# Substitutions in a minibinder against an ArsR family transcriptional regulator

The target was an ArsR family transcriptional regulator, modelled with this sequence: MGRMTAVLPHPERDEIRIEAVLHALADPVRLRIVRELAQSEEGMSCGVQLDLGISPSTLTHHVRTLREAGVVRVQPRGTSRISSLRRDDLDALYPGLLDGILAAPR

The starting minibinder was: DEAEDARAERDFRDLLAYGIQHLREGYPPAEVVDDFAFDYAILWKRVGDNPKLKRVAAAVLAAFLPELAAQLEAQQ

Modelled complex:
């Protein structure tokens, strides 16, 4: 990916595919990332706020998978990158998807 | 037209039931998701602008994803 502050590629709303989204969500770490991001309106820094107890390179790879599927948006903020859910896109394209992820009782 | 919509609704509900059954029977969640995602994408193309089918499709995701999440977390 680019260096600090570089804008990363994201699929446009009309390029998002449901099978890619579902595959990106079929991982316990990526589900945890999505749930953590859902609790933050301003997004989260992967290296500071999104602490999952895994290596930084592994976390970056998971976030890239979610970004490339269209689930998260990664934006530069100073020398950091802030990840947030693409709620408006996912709710518009696939009603029920985020509700289902966030409603998991267990 | 209406018969086709009724069939699409039935197919969505069958997909959900089959997917939930396999998750609860202990099939690997990744394999269940592969099959579910493939069929869901096909059915999604039949939804178009139909508001009833949009609601059915949303309800299927809202029911499937919590079960998937539960099974994935149980593995960890």
């Amino acid at each position: 990916m680019g260096r600090m502050t570089a804008v990363l590629p994201h699929p446009e709303r009309d390029e998002i595919r449901i099978e890619a989204v579902l595959h990106a969500l079929a991982d316990p770490v990526r589900l945890r990332i999505v749930r953590e991001l859902a609790q933050s309106e301003e997004g989260m820094s992967c290296g500071v706020q999104l602490d999952l107890g895994i290596s930084p390179s592994t976390l970056t790879h998971h976030v890239r998978t979610l970004r490339e599927a269209g689930v998260v948006r990664v934006q530069p903020r100073g020398t950091s990158r802030i990840s947030s859910l693409r709620r408006d896109d996912l709710d518009a394209l696939y009603p029920g998807l985020l509700d289902g992820i966030l409603a998991a009782p267990r | 037209d209406e018969a086709e919509d009724a069939r699409a609704e039935r197919d969505f509900r069958d997909l959900l039931a089959y997917g939930i059954q396999h998750l609860r029977e202990g099939y690997p969640p990744a394999e269940v998701v592969d099959d579910f995602a493939f069929d869901y994408a096909i059915l999604w193309k039949r939804v178009g602008d139909n508001p009833k089918l949009k609601r059915v499709a949303a309800a299927v995701l809202a029911a499937f994803l919590p079960e998937l999440a539960a099974q994935l977390e149980a593995q960890q």

All structures and binding outcomes here are predictions from modelled interfaces, and none was measured.

## P66R

Pro66, in the binder's third helix, rested against target Gly100. The sequence containing P66R was predicted to bind far more tightly than the starting design.

Arg66 reached target Ala103 and Arg106, and the binder shifted, bringing its Trp44, Ala62 and Leu65 against target Pro95, Gly96 and Leu22, respectively. Proline strains a helix, so its removal and arginine's longer reach may together have outweighed the nearby positive charge of Arg106. This mutant became the parent.

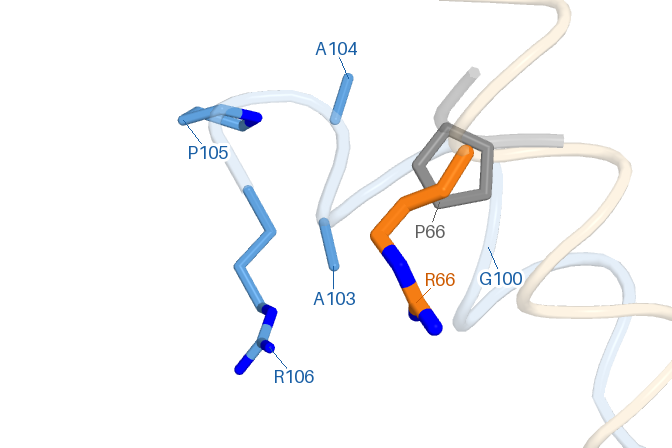
P66R, with the old side chain in gray, the new one in orange, and target residues including Gly100, Ala103 and Arg106 in blue. Throughout, dashed lines are the polar contacts of just the one model drawn; the description keeps to bonds found in a majority of the models.

## L72V

Farther along helix 3, binder Leu72 lay against target Ala26, Asp27 and Pro28. Predicted binding after L72V was on par with that of the parent.

Valine kept those partners and added target Leu31, which binder Glu73 also met. A shorter hydrophobic side chain apparently covered this patch adequately, but offered no advantage, and the parent kept leucine.

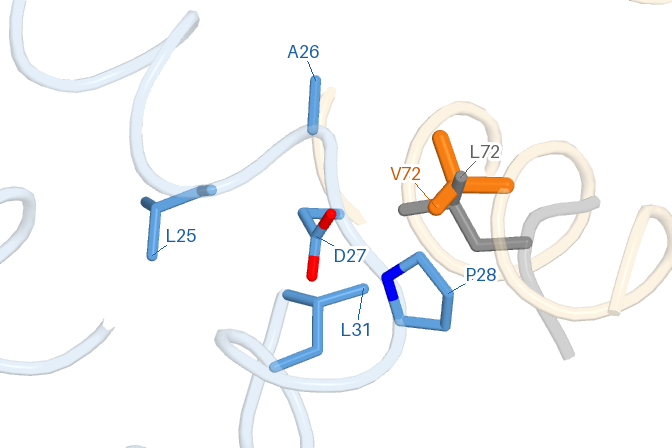
L72V beside target Ala26, Asp27, Pro28 and Leu31.

## A69Q

Binder Ala69, also in helix 3, touched target Leu31. Modelling of A69Q indicated essentially unaltered binding.

Glutamine retained Leu31, reached target Ile101 and hydrogen-bonded to the backbone of target Gly100 and Ile101. Meanwhile, binder Leu65 lost Ile101. That loss and the cost of stripping water from an amide may have cancelled the gains. The substitution was not kept.

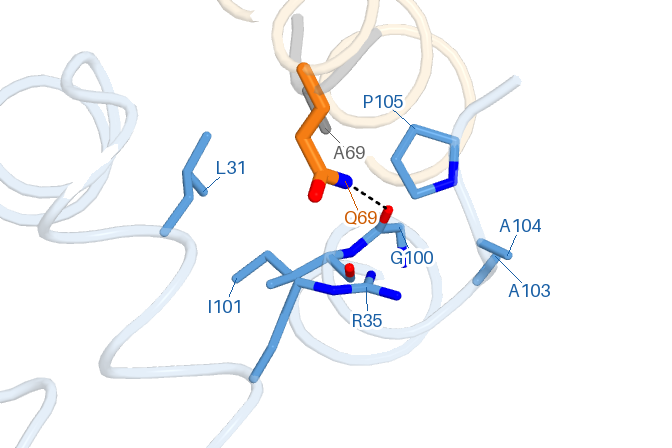
A69Q with target Leu31, Gly100 and Ile101.

## A69I

The next mutant replaced the same alanine, next to target Leu31, with isoleucine. The prediction marked A69I as probably a far worse binder.

Isoleucine touched target Leu31 and Ile101, while binder Leu65 lost Ile101 and binder Leu72 lost target Asp27. Unlike glutamine, it offered no hydrogen bonds in return, and its branch close to the backbone probably made it harder to accommodate.

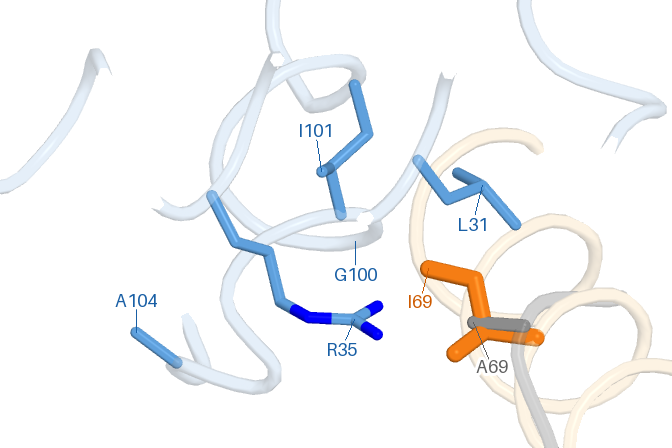
A69I near target Leu31, Arg35 and Ile101.

## L61A

Binder Leu61, in helix 3, nestled against target Tyr94, Gly96 and Leu97. The sequence containing L61A was predicted to bind far more loosely.

Alanine only grazed target Leu22 and Leu97, and the binder shifted. Its Tyr40 found target Ile18 and Leu22, but its Val33 left Leu22, and its Trp44 and Ala58 left target Pro95. A methyl group was probably too small to fill the space that leucine had occupied.

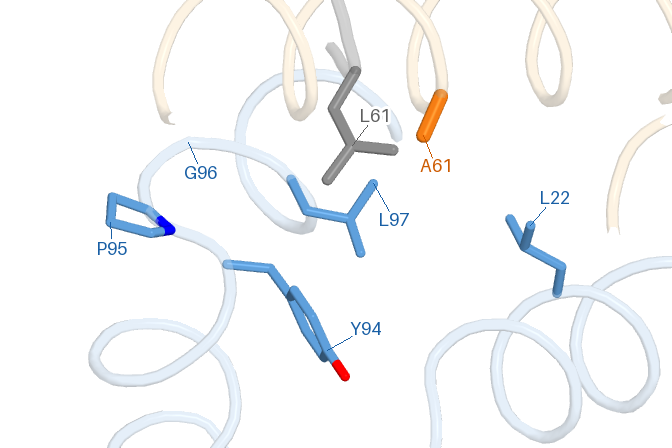
L61A among target Leu22, Tyr94, Gly96 and Leu97.

## L61F

L61F put an aromatic ring where binder Leu61 had met target Tyr94, Gly96 and Leu97. Computed binding after this substitution was far worse than the parent's.

Phenylalanine contacted target Leu22, Leu97 and Ile101 as the binder moved. Binder Ala58, Ala62 and Leu65 came away from target Pro95, Gly96 and Leu97, respectively. Hydrophobicity alone seemed insufficient, since a rigid ring could not reproduce leucine's fit.

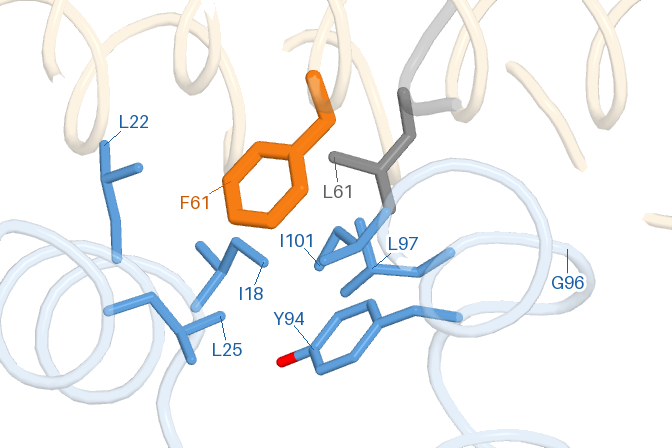
L61F with target Leu22, Tyr94, Leu97 and Ile101.

## A69E

A69E introduced a negative charge at binder Ala69, whose partner was target Leu31. The model indicated impaired binding.

Glutamate kept Leu31 and formed a salt bridge with target Arg35. The contacts alone did not explain the decline, although partly burying a carboxylate beside a leucine may have cost more than the ion pair returned.

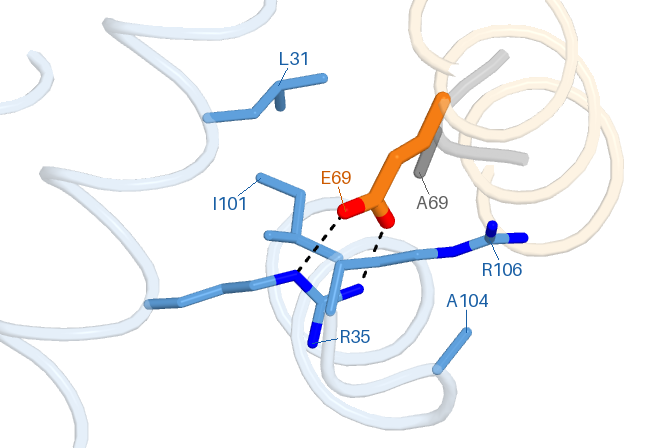
A69E beside target Leu31 and Arg35.

## A58N

Binder Ala58, in helix 3, sat against Pro95 in a target loop. A58N was predicted to make a much poorer binder.

Asparagine still touched Pro95, but binder Trp44 no longer did. The larger, polar side chain may have disturbed their shared fit around the proline, and asparagine also favors helices less than alanine does.

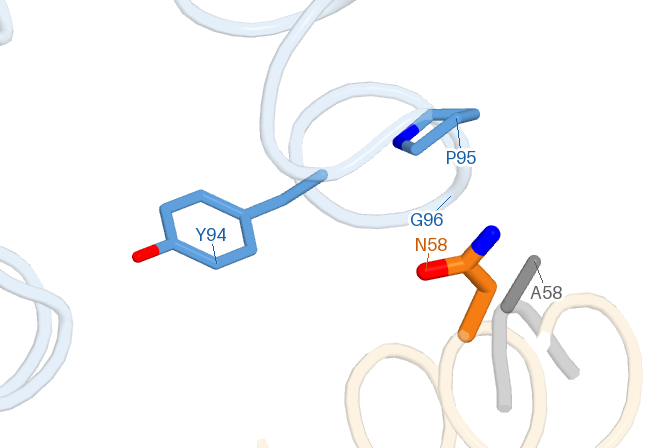
A58N with target Tyr94, Pro95 and Gly96.

## L65W

Binder Leu65 spanned two target helices, touching Leu22 on one and Leu97, Gly100 and Ile101 on the other. The sequence containing L65W was computed to bind far more loosely.

Tryptophan exchanged Gly100 for target Leu25. Binder Leu72 gained target Leu31, but binder Ala69 lost it, and binder Trp44 lost target Pro95. The bulky indole probably unsettled the packing on either side.

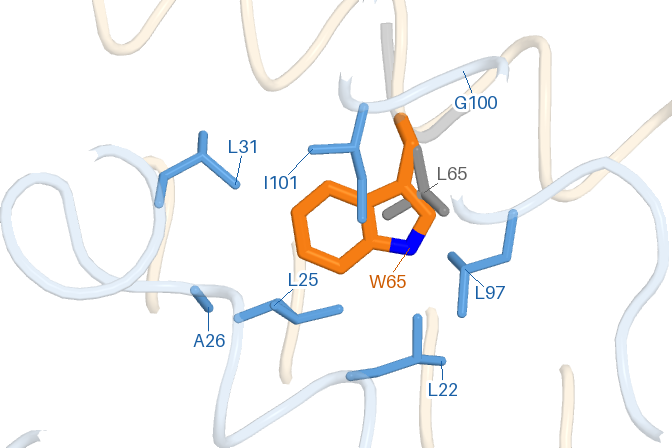
L65W among target Leu22, Leu25, Leu97 and Ile101.

## A62I

Binder Ala62 faced target Gly96 from helix 3. Predicted binding after A62I fell far below that of the parent.

Isoleucine touched target Gly96 and Gly100, but binder Ala58, Leu61 and Ala69 lost target Pro95, Tyr94 and Leu31, respectively. Glycine lets a helix approach closely, so a large side chain opposite it probably acted as a wedge.

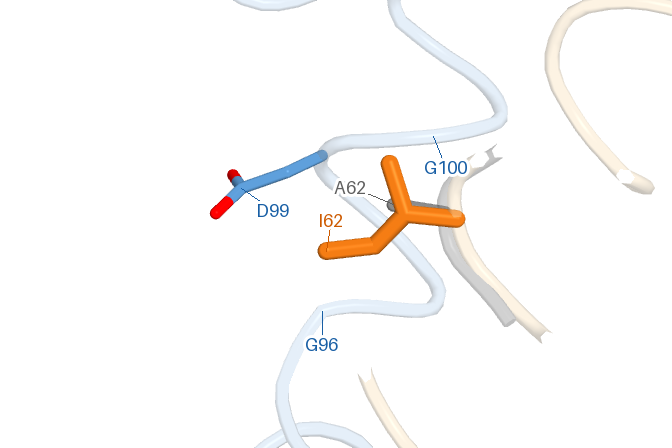
A62I near target Gly96, Asp99 and Gly100.

## L61R

L61R placed a long, positively charged side chain where binder Leu61 had contacted target Tyr94, Gly96 and Leu97. Modelling pointed to severely impaired binding.

Arginine found no stable partner on the target, and the binder adopted a different placement. This largely nonpolar site probably could not compensate for burying a charge.

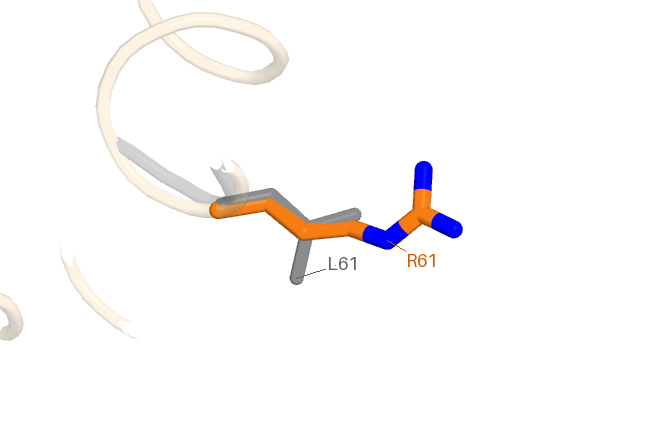
L61R, with the old binder laid onto the new placement and no target residue near enough to draw.

## V33T

In helix 2, binder Val33 touched target Leu22 and Ala26. The prediction marked V33T as probably a better binder.

Threonine, similar in shape to valine but carrying a hydroxyl, kept both contacts. Elsewhere, binder Leu61, Leu72 and Glu73 gained target Leu22, Leu31 and Pro105, respectively. No new hydrogen bond to the target appeared, so the benefit may have come from subtle settling across the interface. The P66R/V33T mutant became the parent.

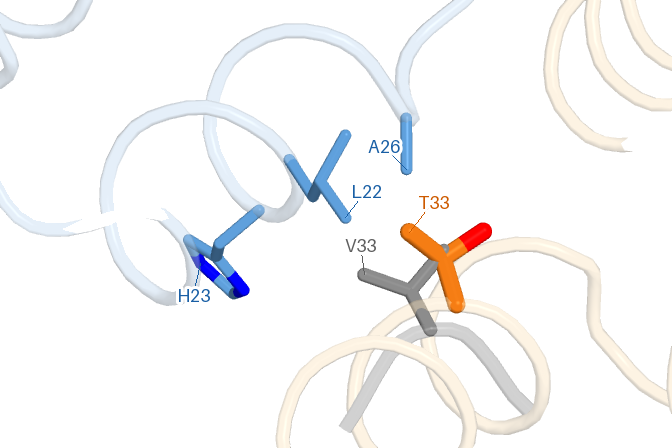
V33T beside target Leu22, His23 and Ala26.

## L61F in the P66R/V33T parent

In this parent, binder Leu61 touched target Leu22 as well as Tyr94, Gly96 and Leu97. The sequence containing L61F was predicted to bind much less tightly.

The binder could not be placed reliably, leaving the ring's contacts uncertain. Agreement with the earlier phenylalanine mutant suggested a shape mismatch that binder Thr33 did not relieve.

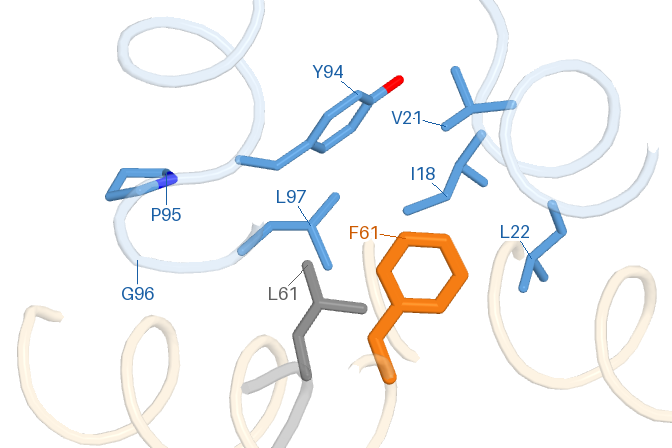
L61F with target Leu22, Tyr94, Gly96 and Leu97.

## L61N

L61N offered the same partners, target Leu22, Tyr94, Gly96 and Leu97, a polar side chain with roughly leucine's outline. Modelled binding was far worse than the parent's.

No dependable arrangement of the complex emerged. Together with alanine, phenylalanine and arginine, asparagine suggested that this position needed both leucine's dimensions and its nonpolar surface.

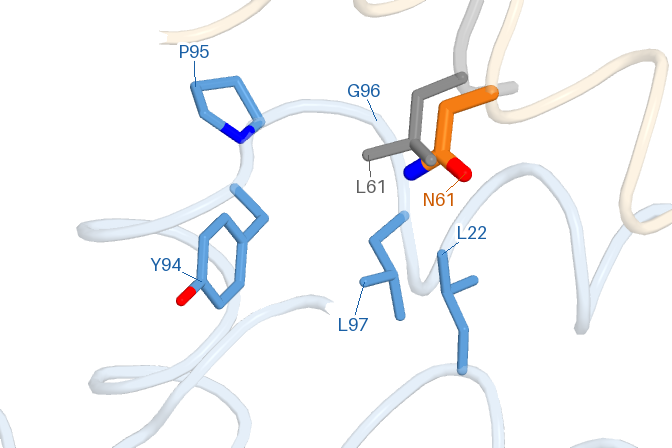
L61N near target Leu22, Tyr94 and Leu97.

## T33F

Binder Thr33 rested on target Leu22 and Ala26. For T33F, the model indicated greatly impaired binding.

The binder's position was too uncertain to assign new contacts. Valine and threonine had both fitted here, so the gap between the helices was probably too narrow for a phenyl ring.

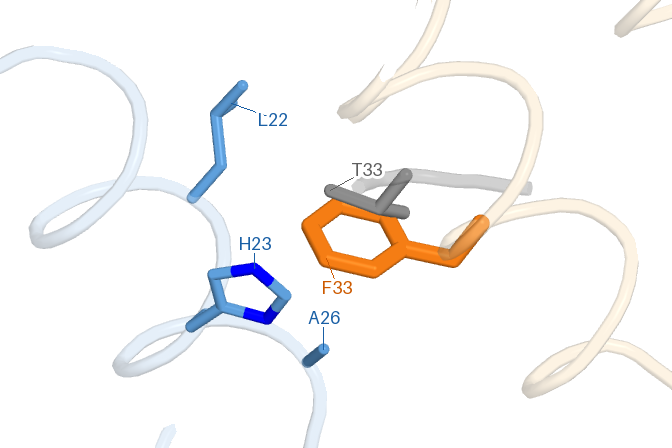
T33F with target Leu22, His23 and Ala26.

## A62I in the P66R/V33T parent

Binder Ala62 still lay against target Gly96. In this background, A62I was predicted to make a far worse binder.

Isoleucine kept Gly96, and binder Tyr40 gained target Ile18. However, binder Trp44, Leu61 and Ala69 lost target Pro95, Gly96 and Leu31, respectively. Extra bulk again appeared to hold neighboring residues away from their partners.

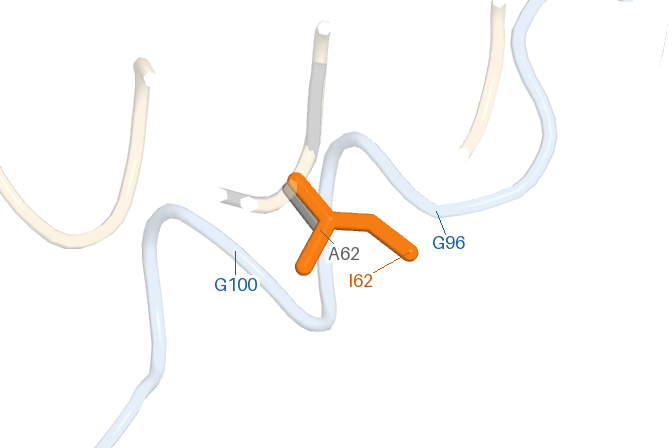
A62I beside target Gly96 and Gly100.

## L65W in the P66R/V33T parent

Binder Leu65 remained in contact with target Leu22, Leu97, Gly100 and Ile101. The sequence containing L65W was predicted to hold the target far more loosely.

This time the modelled complex was too uncertain to interpret. As before, the likeliest explanation was that tryptophan overfilled a site suited to leucine.

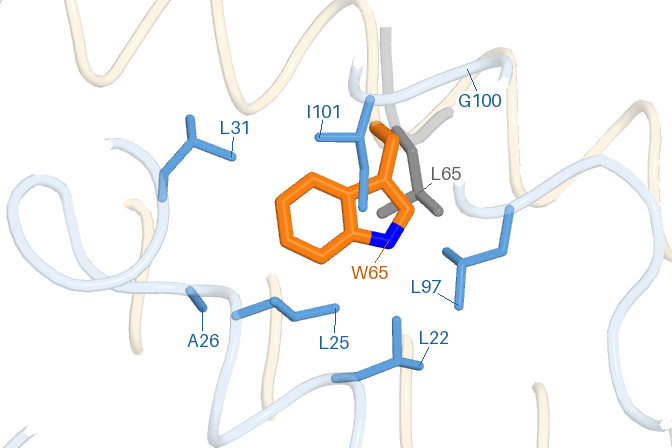
L65W with target Leu22, Leu97, Gly100 and Ile101.

## A37V

Binder Ala37, a turn beyond Thr33 in helix 2, touched target Glu19 and Leu22. Computed binding after A37V was far weaker than the parent's.

No trustworthy placement showed what valine touched. Its two extra methyl groups may have crowded the target helix, and its weaker helical preference could also have contributed.

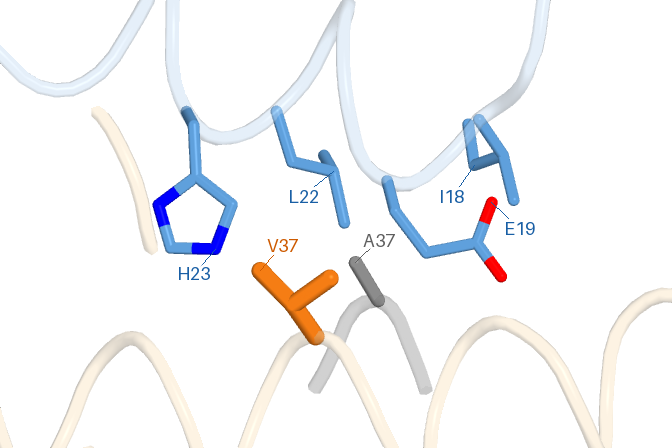
A37V near target Ile18, Glu19, Leu22 and His23.

## A69E in the P66R/V33T parent

Binder Ala69 still touched target Leu31. Modelling of A69E in this background indicated impaired binding.

Glutamate lay against target Leu31 and Arg35 and again formed a salt bridge with the arginine. Binder Arg66 gained target Gly100, while binder Glu73 lost target Pro105. Because Glu73 already paired with Arg35, a second carboxylate may have added little while bringing like charges together.

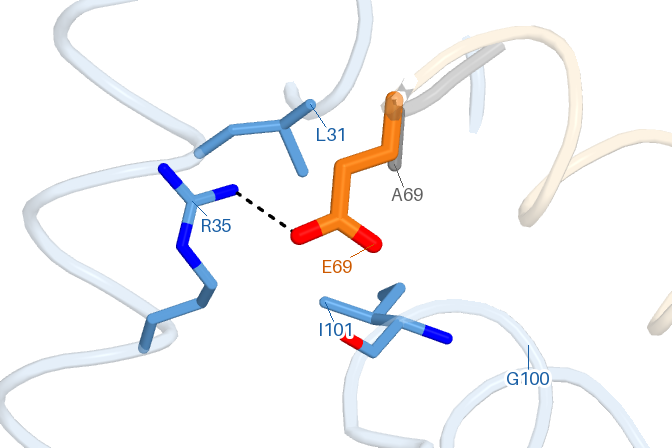
A69E with target Leu31, Arg35, Gly100 and Ile101.

## P66R/V33T and what the target favors

The best design overall carried P66R/V33T and was predicted to bind far better than the start, with a confidently modelled interface.

Its sequence was: DEAEDARAERDFRDLLAYGIQHLREGYPPAEVTDDFAFDYAILWKRVGDNPKLKRVAAAVLAAFLRELAAQLEAQQ

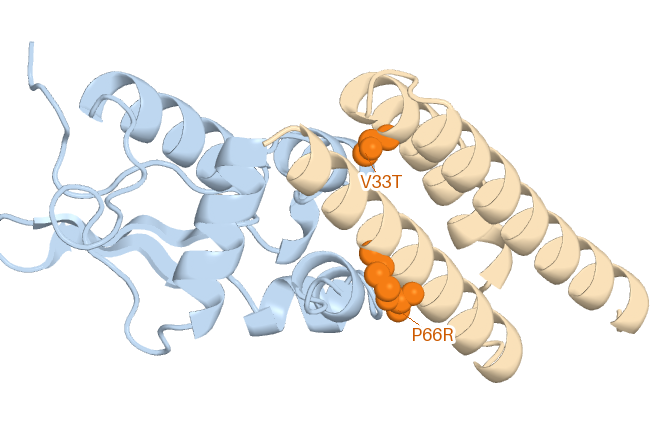
The final complex, with the target in pale blue, the binder in pale orange and the P66R/V33T side chains as orange spheres.

The predictions favored a closely fitted hydrophobic center, with binder Leu61 and Leu65 both meeting target Leu22 and Leu97. Leucine outperformed every replacement tried at either position. Around them, binder Phe36 covered target Leu22, and binder Trp44 lay on target Tyr94 and Pro95. Polar links joined binder Asp34 to target His23 and binder Glu73 to target Arg35, although none of these four binder residues was varied.

Small side chains were favored where the proteins approached closely: alanine at binder positions 37, 58 and 62, and threonine at 33. Toward the end of helix 3, arginine was strongly preferred to proline at 66, beside target Ala103. Binder position 69 accepted alanine or glutamine, and 72 accepted leucine or valine.

The predictions argued against aromatic bulk at binder positions 33, 61 and 65, branching near the backbone at 37, 62 and 69, asparagine at 58, and small or polar residues at 61. Glutamate at 69 was disfavored despite its salt bridge, so a new contact was best judged alongside what it cost the rest of the interface.